Mutating an antibody Fv against ribonuclease VapC

The binder covered a mostly helical face of VapC, a ribonuclease from the DPANN group, where aromatic side chains lay among acidic residues and polar loops. All structures and binding effects here were computed, and none was measured in a laboratory.

Target: MILLDTDIFIDHLRNVKSALDFFESLQQRDDVFFSAITEAELIAGSENNDPEKKEVLLHFLFCWNKIEVTNPIAVLAGDLKRKYNFLLPDAIIAATALHNNMEILTRNLKDFKKIKGLIVKAPY

Starting Fv: VH: EVQLVESGGGLVQPGGSLRLSCAASGFTIKSYFVHWVRQAPGKGLEWVARILPVYGMTRYADSVKGRFTISADTSKNTAYLQMNSLRAEDTAVYYCSRYLSADYGSKPVWGQGTLVTVSS VL: DIQMTQSPSSLSASVGDRVTITCRASQDIDDYLAWYQQKPGKAPKLLIYSADILESGVPSRFSGSRSGTDFTLTISSLQPEDFATYYCQQGYKLPLTFGQGTKVEIK

Modelled complex:
Amino acid sequence: MILLDTDIFIDHLRNVKSALDFFESLQQRDDVFFSAITEAELIAGSENNDPEKKEVLLHFLFCWNKIEVTNPIAVLAGDLKRKYNFLLPDAIIAATALHNNMEILTRNLKDFKKIKGLIVKAPY
Amino acid sequence: EVQLVESGGGLVQPGGSLRLSCAASGFTIKSYFVHWVRQAPGKGLEWVARILPVYGMTRYADSVKGRFTISADTSKNTAYLQMNSLRAEDTAVYYCSRYLSADYGSKPVWGQGTLVTVSS
Amino acid sequence: DIQMTQSPSSLSASVGDRVTITCRASQDIDDYLAWYQQKPGKAPKLLIYSADILESGVPSRFSGSRSGTDFTLTISSLQPEDFATYYCQQGYKLPLTFGQGTKVEIK
């Protein structure tokens, strides 16, 4: 089971070739996840003032499995933020992966690799 | 007014091929899920395939995987279902539909269907 | 896969009757459920989406409800044009799946 960091989705929205190929390779899998915090980060982009672009983004996210930020995840995210001095969205993503025994795929390997027990890989 | 019109159905022998078309008007298919759903004579509805044309993201039912290919030509506002290695059990009315997921006020739109008969 | 178990498979009713059709999902599907009406030789027609939202142009005698994984379509006073087959469909997870249908016939 894999959890995708927000930066991979941003690369896809910007039509980065390796991200496009990466998501194409995932389309037959049922074990690809993202955090609800990633959805909030992506929707906050000013391009989503265009209703059509927002709708496309929501449909694309619907292809994958969303994980809610639950009470246990929020508590763990607070602990991780304090211990490793993360930005809160990154702490939530790390907490989600730890809580659910998932590997994180991210371009930001150095920050996530600080967390003991977390499996971190680059997507491309 | 949102419309979908299927075409390309007909009689074909087992092992043959057929390409169905789904022409959309009143909206651009680029940004929407387009699905194929089929109904065998006197039977219920079976989902077949889906595409999100802007990214070419496709999924298939296990019963058709490897034999059918969904595609889209956004310049013609048309989706396609290429059906190869046809079998008798593929005999059905084939509908295309925009959205079959019940997310946030999304509502399905269906075409009128096109009949595919696979018979010796 | 998510199985949608629809009941009854058929029923006979008179004009003016209250008709209730139920659909049970094999797992939680939130409110991602649609109800369709289908007449012979026609495409399915959307009646209800998001479990309880009436589609524009559908008569108010149709309504939907949810209790957990149990969903209900109700026709409060059956009309002659309501004799058809009804399907539920979950939109939560691929493959999208339909109930086996309920045929509503004139008594």
């Amino acid at each position: 089971m894999i959890l995708l960091d927000t930066d991979i989705f941003i690369d896809h929205l910007r039509n980065v070739k390796s991200a496009l190929d990466f998501f194409e390779s995932l389309q037959q899998r049922d074990d690809v996840f993202f955090s609800a915090i990633t959805e909030a980060e992506l929707i906050a982009g000013s391009e989503n003032n265009d209703p059509e672009k927002k709708e496309v983004l929501l449909h694309f996210l619907f292809c994958w499995n969303k994980i809610e930020v639950t009470n246990p995840i929020a508590v763990l995210a607070g602990d991780l933020k304090r211990k490793y001095n993360f930005l809160l969205p990154d702490a939530i993503i790390a907490a989600t992966a730890l809580h659910n025994n998932m590997e994180i795929l991210t371009r930001n390997l150095k920050d996530f690799k600080k967390i003991k027990g977390l499996i971190v890989k680059a997507p491309y | 007014e949102v419309q979908l019109v299927e075409s390309g159905g007909g009689l074909v022998q087992p092992g043959g091929s057929l390409r169905l078309s789904c022409a959309a008007s009143g909206f651009t298919i680029k940004s929407y899920f387009v699905h194929w759903v089929r109904q065998a004579p006197g039977k219920g509805l079976e989902w077949v395939a889906r595409i999100l044309p802007v990214y070419g993201m496709t999924r298939y039912a296990d019963s058709v995987k490897g034999r059918f290919t969904i595609s889209a030509d956004t310049s013609k506002n048309t989706a396609y279902l290429q059906m190869n290695s046809l079998r008798a059990e593929d005999t059905a009315v084939y509908y295309c539909s925009r959205y079959l997921s019940a997310d946030y006020g999304s509502k399905p739109v269906w075409g009128q269907g096109t009949l595919v008969t696979v018979s010796s | 896969d998510i199985q949608m178990t629809q009941s009854p498979s058929s029923l006979s009713a008179s004009v003016g009757d209250r008709v209730t059709i139920t659909c049970r999902a094999s797992q939680d599907i939130d409110d991602y459920l649609a109800w369709y009406q289908q007449k012979p030789g026609k495409a399915p027609k959307l009646l209800i989406y998001s479990a309880d939202i009436l589609e524009s142009g559908v008569p108010s005698r149709f309504s939907g409800s949810r209790s957990g994984t149990d969903f209900t379509l109700t026709i409060s006073s059956l009309q002659p044009e309501d004799f058809a087959t009804y399907y539920c469909q979950q939109g939560y997870k691929l493959p999208l799946t339909f109930g086996q249908g309920t045929k509503v016939e004139i008594k």

Numbering is sequential along each chain. Binder residues are marked VH or VL, and unmarked residues belong to the target. Each round was compared with the working design, the best one up to that point.

Round 1 combined VH p.Tyr55Thr with VL p.Gly91Met, and predicted binding dropped. VH Tyr55 had rested against His12, Val56 and Phe60, while VL Gly91 had grazed Phe62. The mutant could not be placed reliably, so losing the ring and crowding the glycine site were both possible causes.

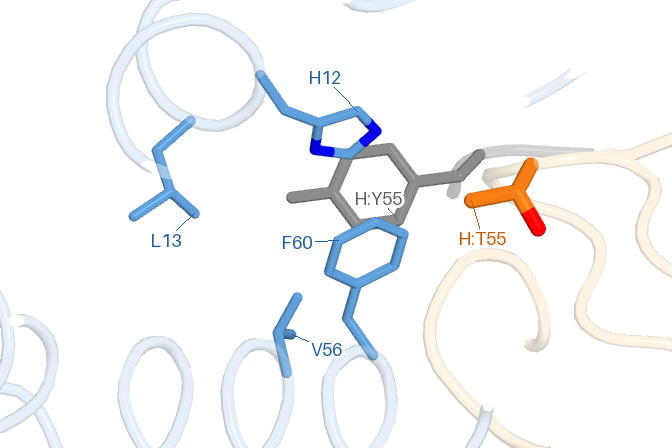
VH p.Tyr55Thr near target His12, Val56 and Phe60, with the old side chain gray, the new one orange and target residues blue. Each close-up shows one of several predicted models, with close polar atoms joined by dashes; a bond that most other predictions lack is treated as absent in the text.

In round 2, VH p.Thr58Asp appeared to leave the modelled binder worse at binding. The threonine had hydrogen-bonded to Gln27 and, through its backbone, to Gln27 and Gln28. The new pose was uncertain, but a small neutral residue may have suited that close approach better than a charged one.

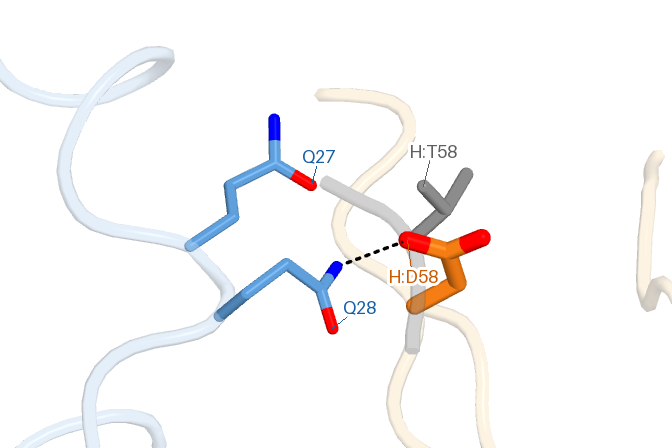
VH p.Thr58Asp beside target Gln27 and Gln28.

Round 3 tried VH p.Ser31Arg, which was predicted to underperform the working design. The serine had hydrogen-bonded to Glu52, and its backbone to His59. Arginine can pair with glutamate, but no dependable pose emerged, perhaps because the site favored a short side chain.

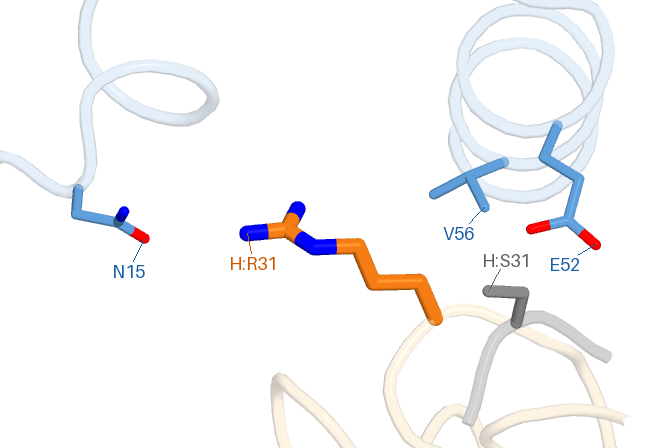
VH p.Ser31Arg near target Asn15, Glu52 and Val56.

With VH p.Met57Phe in round 4, the computed interaction became more favorable. Methionine had touched Gln27 and Trp64; phenylalanine kept both and also reached Phe23 and Phe60. A broad, rigid ring probably filled this aromatic patch better than a flexible chain. The mutation joined the working design.

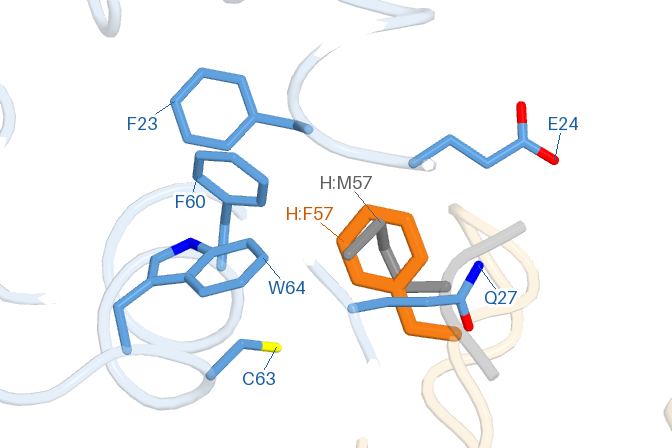
VH p.Met57Phe among target Phe23, Gln27, Phe60 and Trp64.

Round 5 brought VH p.Gly105Tyr, and predicted binding fell. Neither residue touched the target consistently, so the contacts did not explain it. The CDR-H3 loop may have needed glycine's flexibility.

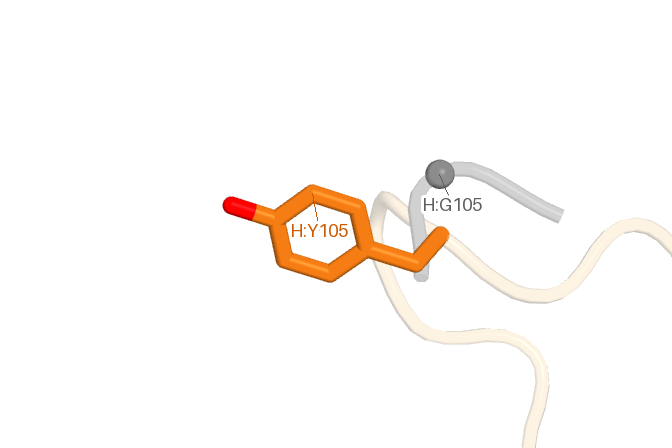
VH p.Gly105Tyr, with no target residue close enough to be drawn.

In round 6, VH p.Tyr55Phe with VH p.Asp103Ser left the binder much worse at binding in the model. VH Tyr55 had lain against His12, Val56 and Phe60, VH Asp103 had lacked a lasting contact, and the mutant's placement was unreliable. Keeping a ring was not enough here, though the missing hydroxyl could not be blamed separately from the missing aspartate.

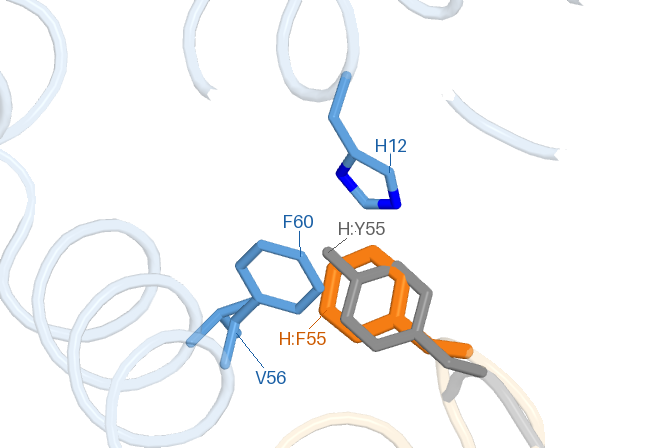
VH p.Tyr55Phe near target His12, Val56 and Phe60.

Round 7 paired VH p.Tyr32His with VH p.Tyr99Asp and was predicted to outperform the working design. VH Tyr32 had hydrogen-bonded to Glu55 and touched His59, whereas the histidine simply leaned on Glu55. VH Tyr99 had no persistent contact by this stage, but the aspartate met His59 and hydrogen-bonded to it. That bond may have outweighed the repulsion from nearby Glu55, although neither mutation was tested alone. Both were carried forward.

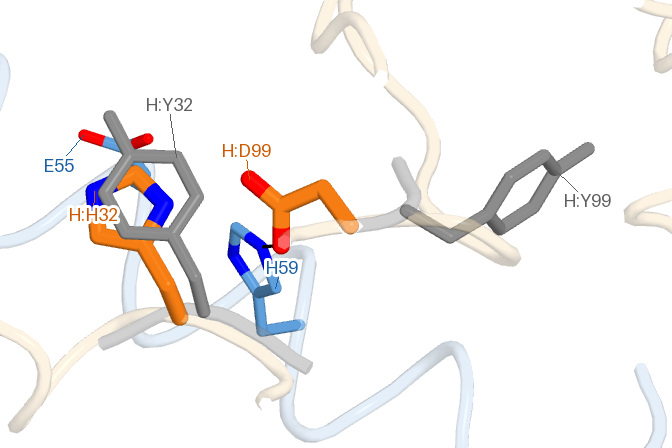
VH p.Tyr32His and VH p.Tyr99Asp beside target Glu55 and His59.

Under VH p.Tyr55Asn and VH p.Tyr104Val in round 8, the predicted interaction was less favorable. Asparagine kept Phe60 but lost His12 and Val56, and VH His32 lost Glu55. Unlike the tyrosine it replaced, VH Val104 engaged His59 and Phe62, with a backbone hydrogen bond to the former. Those gains apparently did not cover the losses.

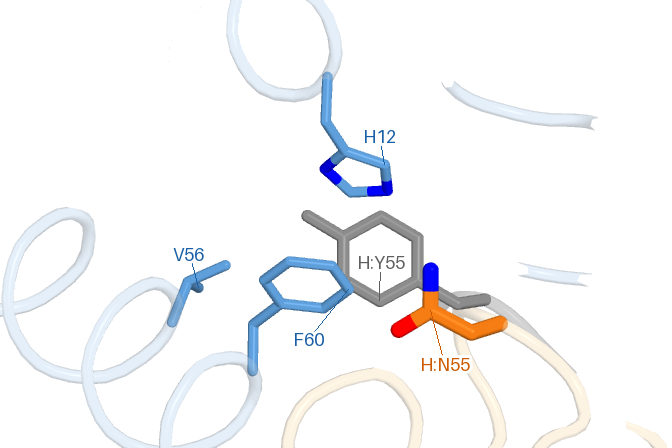
VH p.Tyr55Asn near target His12, Val56 and Phe60.

Round 9 combined VH p.Arg50Leu with VH p.Thr58Phe, and predicted binding dropped sharply. Leucine lost the arginine's faint contact with Cys63, while phenylalanine lay against Gln27 without the backbone bonds to Gln27 and Gln28. VH Gly56 and VH Arg59 gained hydrogen bonds to Gln27, and VL Leu94 reached Phe62. However, the salt bridge from VH Arg59 to Asp30 disappeared, as did the bond from VH Asp99 to His59 and the contact of VH His32 with Glu55. Such scattered changes suggested that the whole interface had shifted.

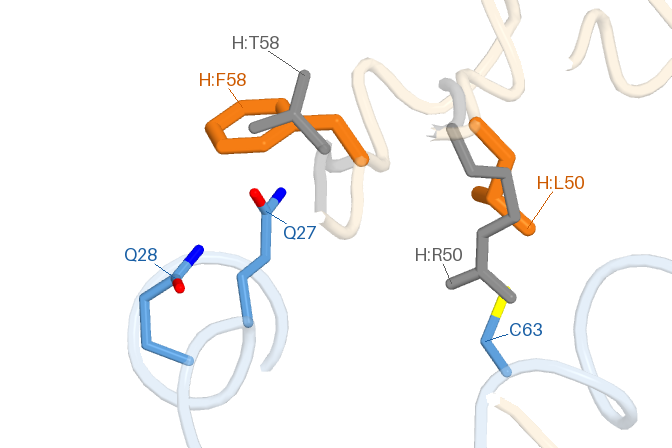
VH p.Thr58Phe and VH p.Arg50Leu with target Gln27, Gln28 and Cys63.

In round 10, VH p.Ser101Tyr appeared to weaken binding in the model. Both residues touched Phe62, so the ring found no new partner. VH Asp99 moved away from Glu55 but also lost its bond to His59, suggesting that the extra bulk disturbed the loop.

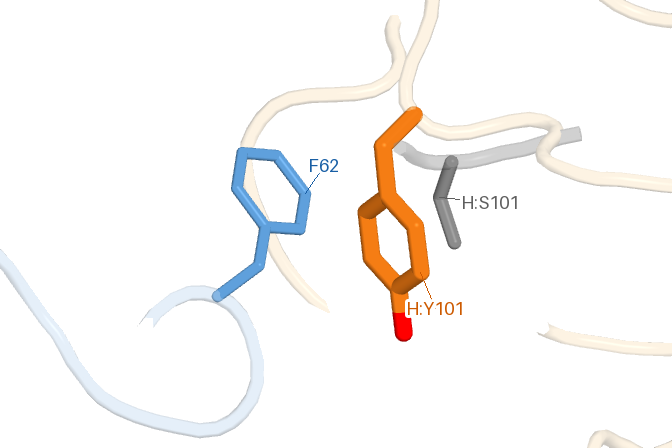
VH p.Ser101Tyr beside target Phe62.

Round 11 tried VH p.Arg50Leu with VL p.Lys93Tyr, a pair predicted to fall far short of the working design. The original residues had only brushed Cys63 and Asn65, respectively, and the mutant had no trustworthy pose. Both designs carrying VH Leu50 fared much worse, hinting at a structural role for the arginine, but it was never changed alone.

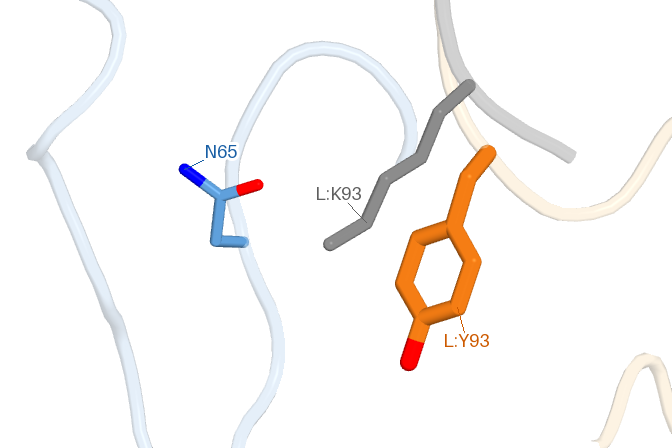
VL p.Lys93Tyr near target Asn65.

With VH p.Tyr104His in round 12, the computed interaction was essentially unaffected. Neither ring held a stable contact with the target, which fitted the level result. The working design kept tyrosine.

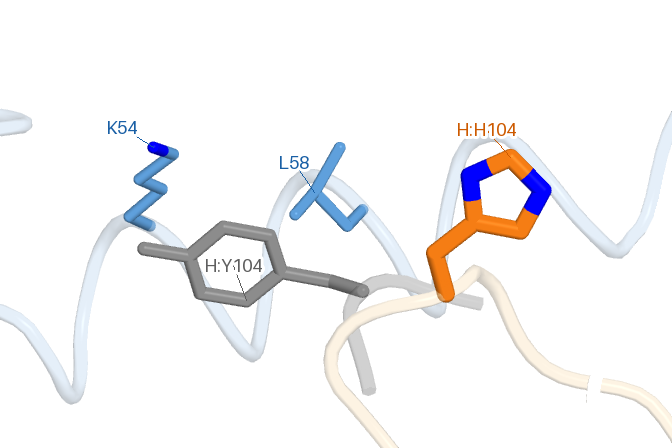
VH p.Tyr104His near target Lys54 and Leu58.

Round 13 introduced VH p.Leu52Phe, and predicted binding rose. Leucine had touched only His59, whereas phenylalanine extended to Phe60 and Cys63 as well. The larger ring probably covered more nonpolar helix surface, next to the patch occupied by VH Phe57. This mutation was kept.

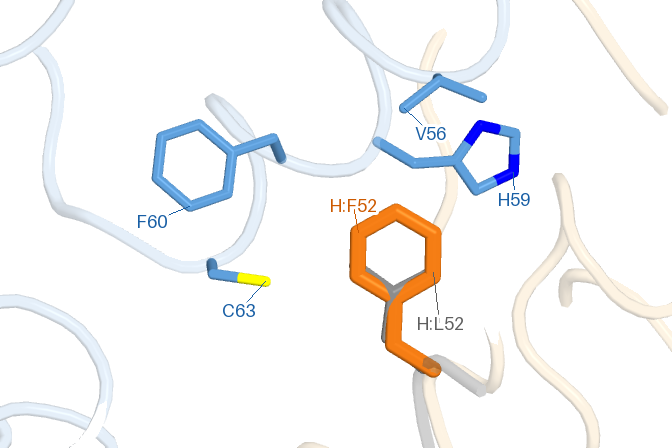
VH p.Leu52Phe near target His59, Phe60 and Cys63.

In round 14, VH p.Ser31Leu with VH p.Gly105Leu left the modelled binder worse at binding. VH Leu31 traded the hydrogen bonds to Glu52 and His59 for packing against Glu52 and Val56, and VH Leu105 newly reached Leu58. Meanwhile, Glu55 lost its contact with VH His32 and its hydrogen bond with VH Ser106. Greasy contacts seemed a poor exchange on this acidic stretch, and both positions had already resisted larger residues individually.

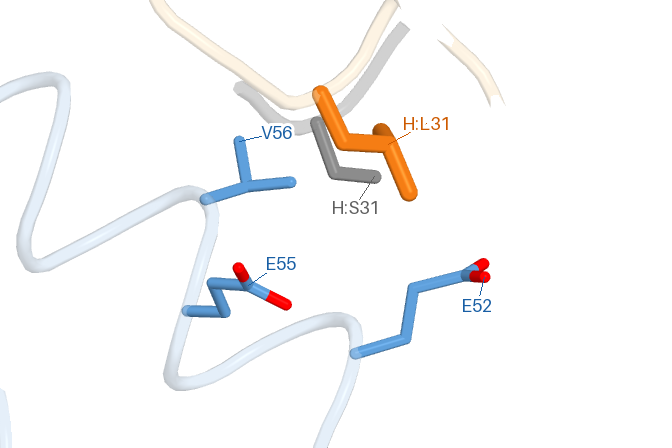
VH p.Ser31Leu near target Glu52, Glu55 and Val56.

Round 15 paired VH p.Gly56Pro with VH p.Thr58Asp and was predicted to underperform the working design by a wide margin. The glycine had skimmed Gln27, beside the threonine's backbone bonds to Gln27 and Gln28. The mutant's pose was uncertain. The aspartate had already been unfavorable alone, and proline may have added strain to the CDR-H2 turn.

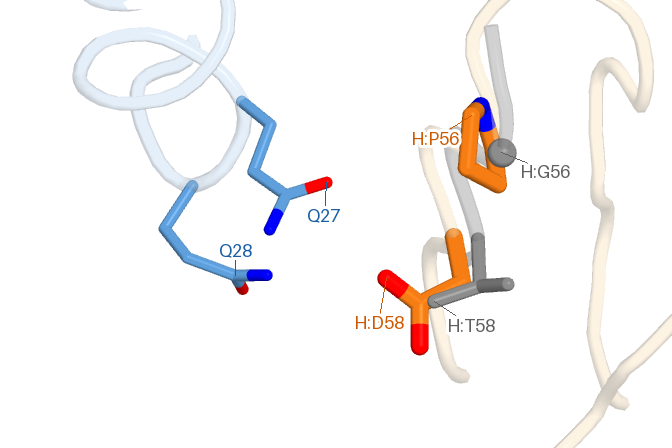
VH p.Thr58Asp and VH p.Gly56Pro beside target Gln27 and Gln28.

Under VH p.Phe57Met in round 16, the predicted interaction was strongly disfavored. The restored methionine kept Phe60 and Trp64 and picked up Cys63, but lost Phe23 and Gln27, while VH Arg59 slipped off Gln28. This supported the inference from round 4 that the patch preferred a ring.

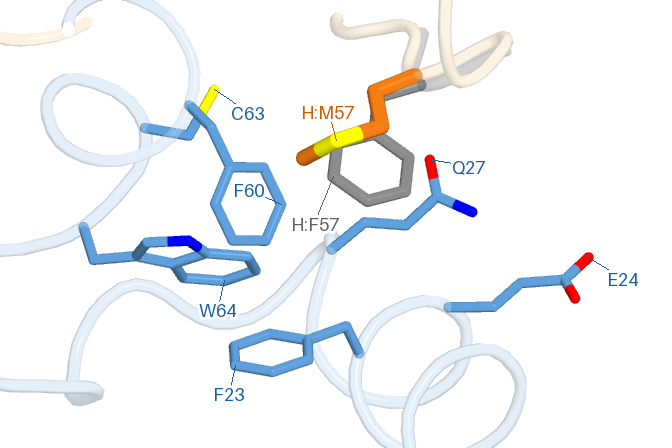
VH p.Phe57Met among target Phe23, Gln27, Phe60 and Trp64.

The best design was the one from round 13, carrying VH p.Tyr32His, p.Leu52Phe, p.Met57Phe and p.Tyr99Asp with VL unchanged. It was predicted to bind far better than the start, with a confidently modelled interface.

Final Fv: VH: EVQLVESGGGLVQPGGSLRLSCAASGFTIKSHFVHWVRQAPGKGLEWVARIFPVYGFTRYADSVKGRFTISADTSKNTAYLQMNSLRAEDTAVYYCSRDLSADYGSKPVWGQGTLVTVSS VL: DIQMTQSPSSLSASVGDRVTITCRASQDIDDYLAWYQQKPGKAPKLLIYSADILESGVPSRFSGSRSGTDFTLTISSLQPEDFATYYCQQGYKLPLTFGQGTKVEIK

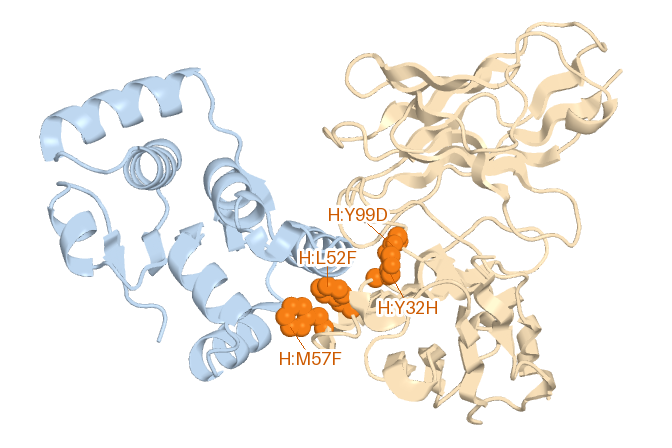
The final complex, with the target pale blue, the binder pale orange and the side chains that differ from the start as orange spheres.

Overall, the predictions favored aromatic CDR-H2 side chains over the target's nonpolar center: VH Phe52 against His59, Phe60 and Cys63, and VH Phe57 against Phe23, Phe60 and Trp64. VH Tyr55 also appeared worth keeping, though it was only ever replaced alongside another mutation. VH Phe33 covered His59, Phe62 and Cys63 but went untested.

Around that center, they favored compact polar residues: VH Ser31 at Glu52, VH Thr58 at Gln27 and Gln28, and the pair of VH His32 and VH Asp99 at Glu55 and His59. VH Arg59, also untested, supplied a salt bridge to Asp30. The changes to avoid, by these predictions, were added bulk at VH positions 31, 101 and 105, aspartate at VH 58, a return to methionine at VH 57 and, less certainly, leucine at VH 50. New contacts tended not to pay when existing hydrogen bonds were lost with them.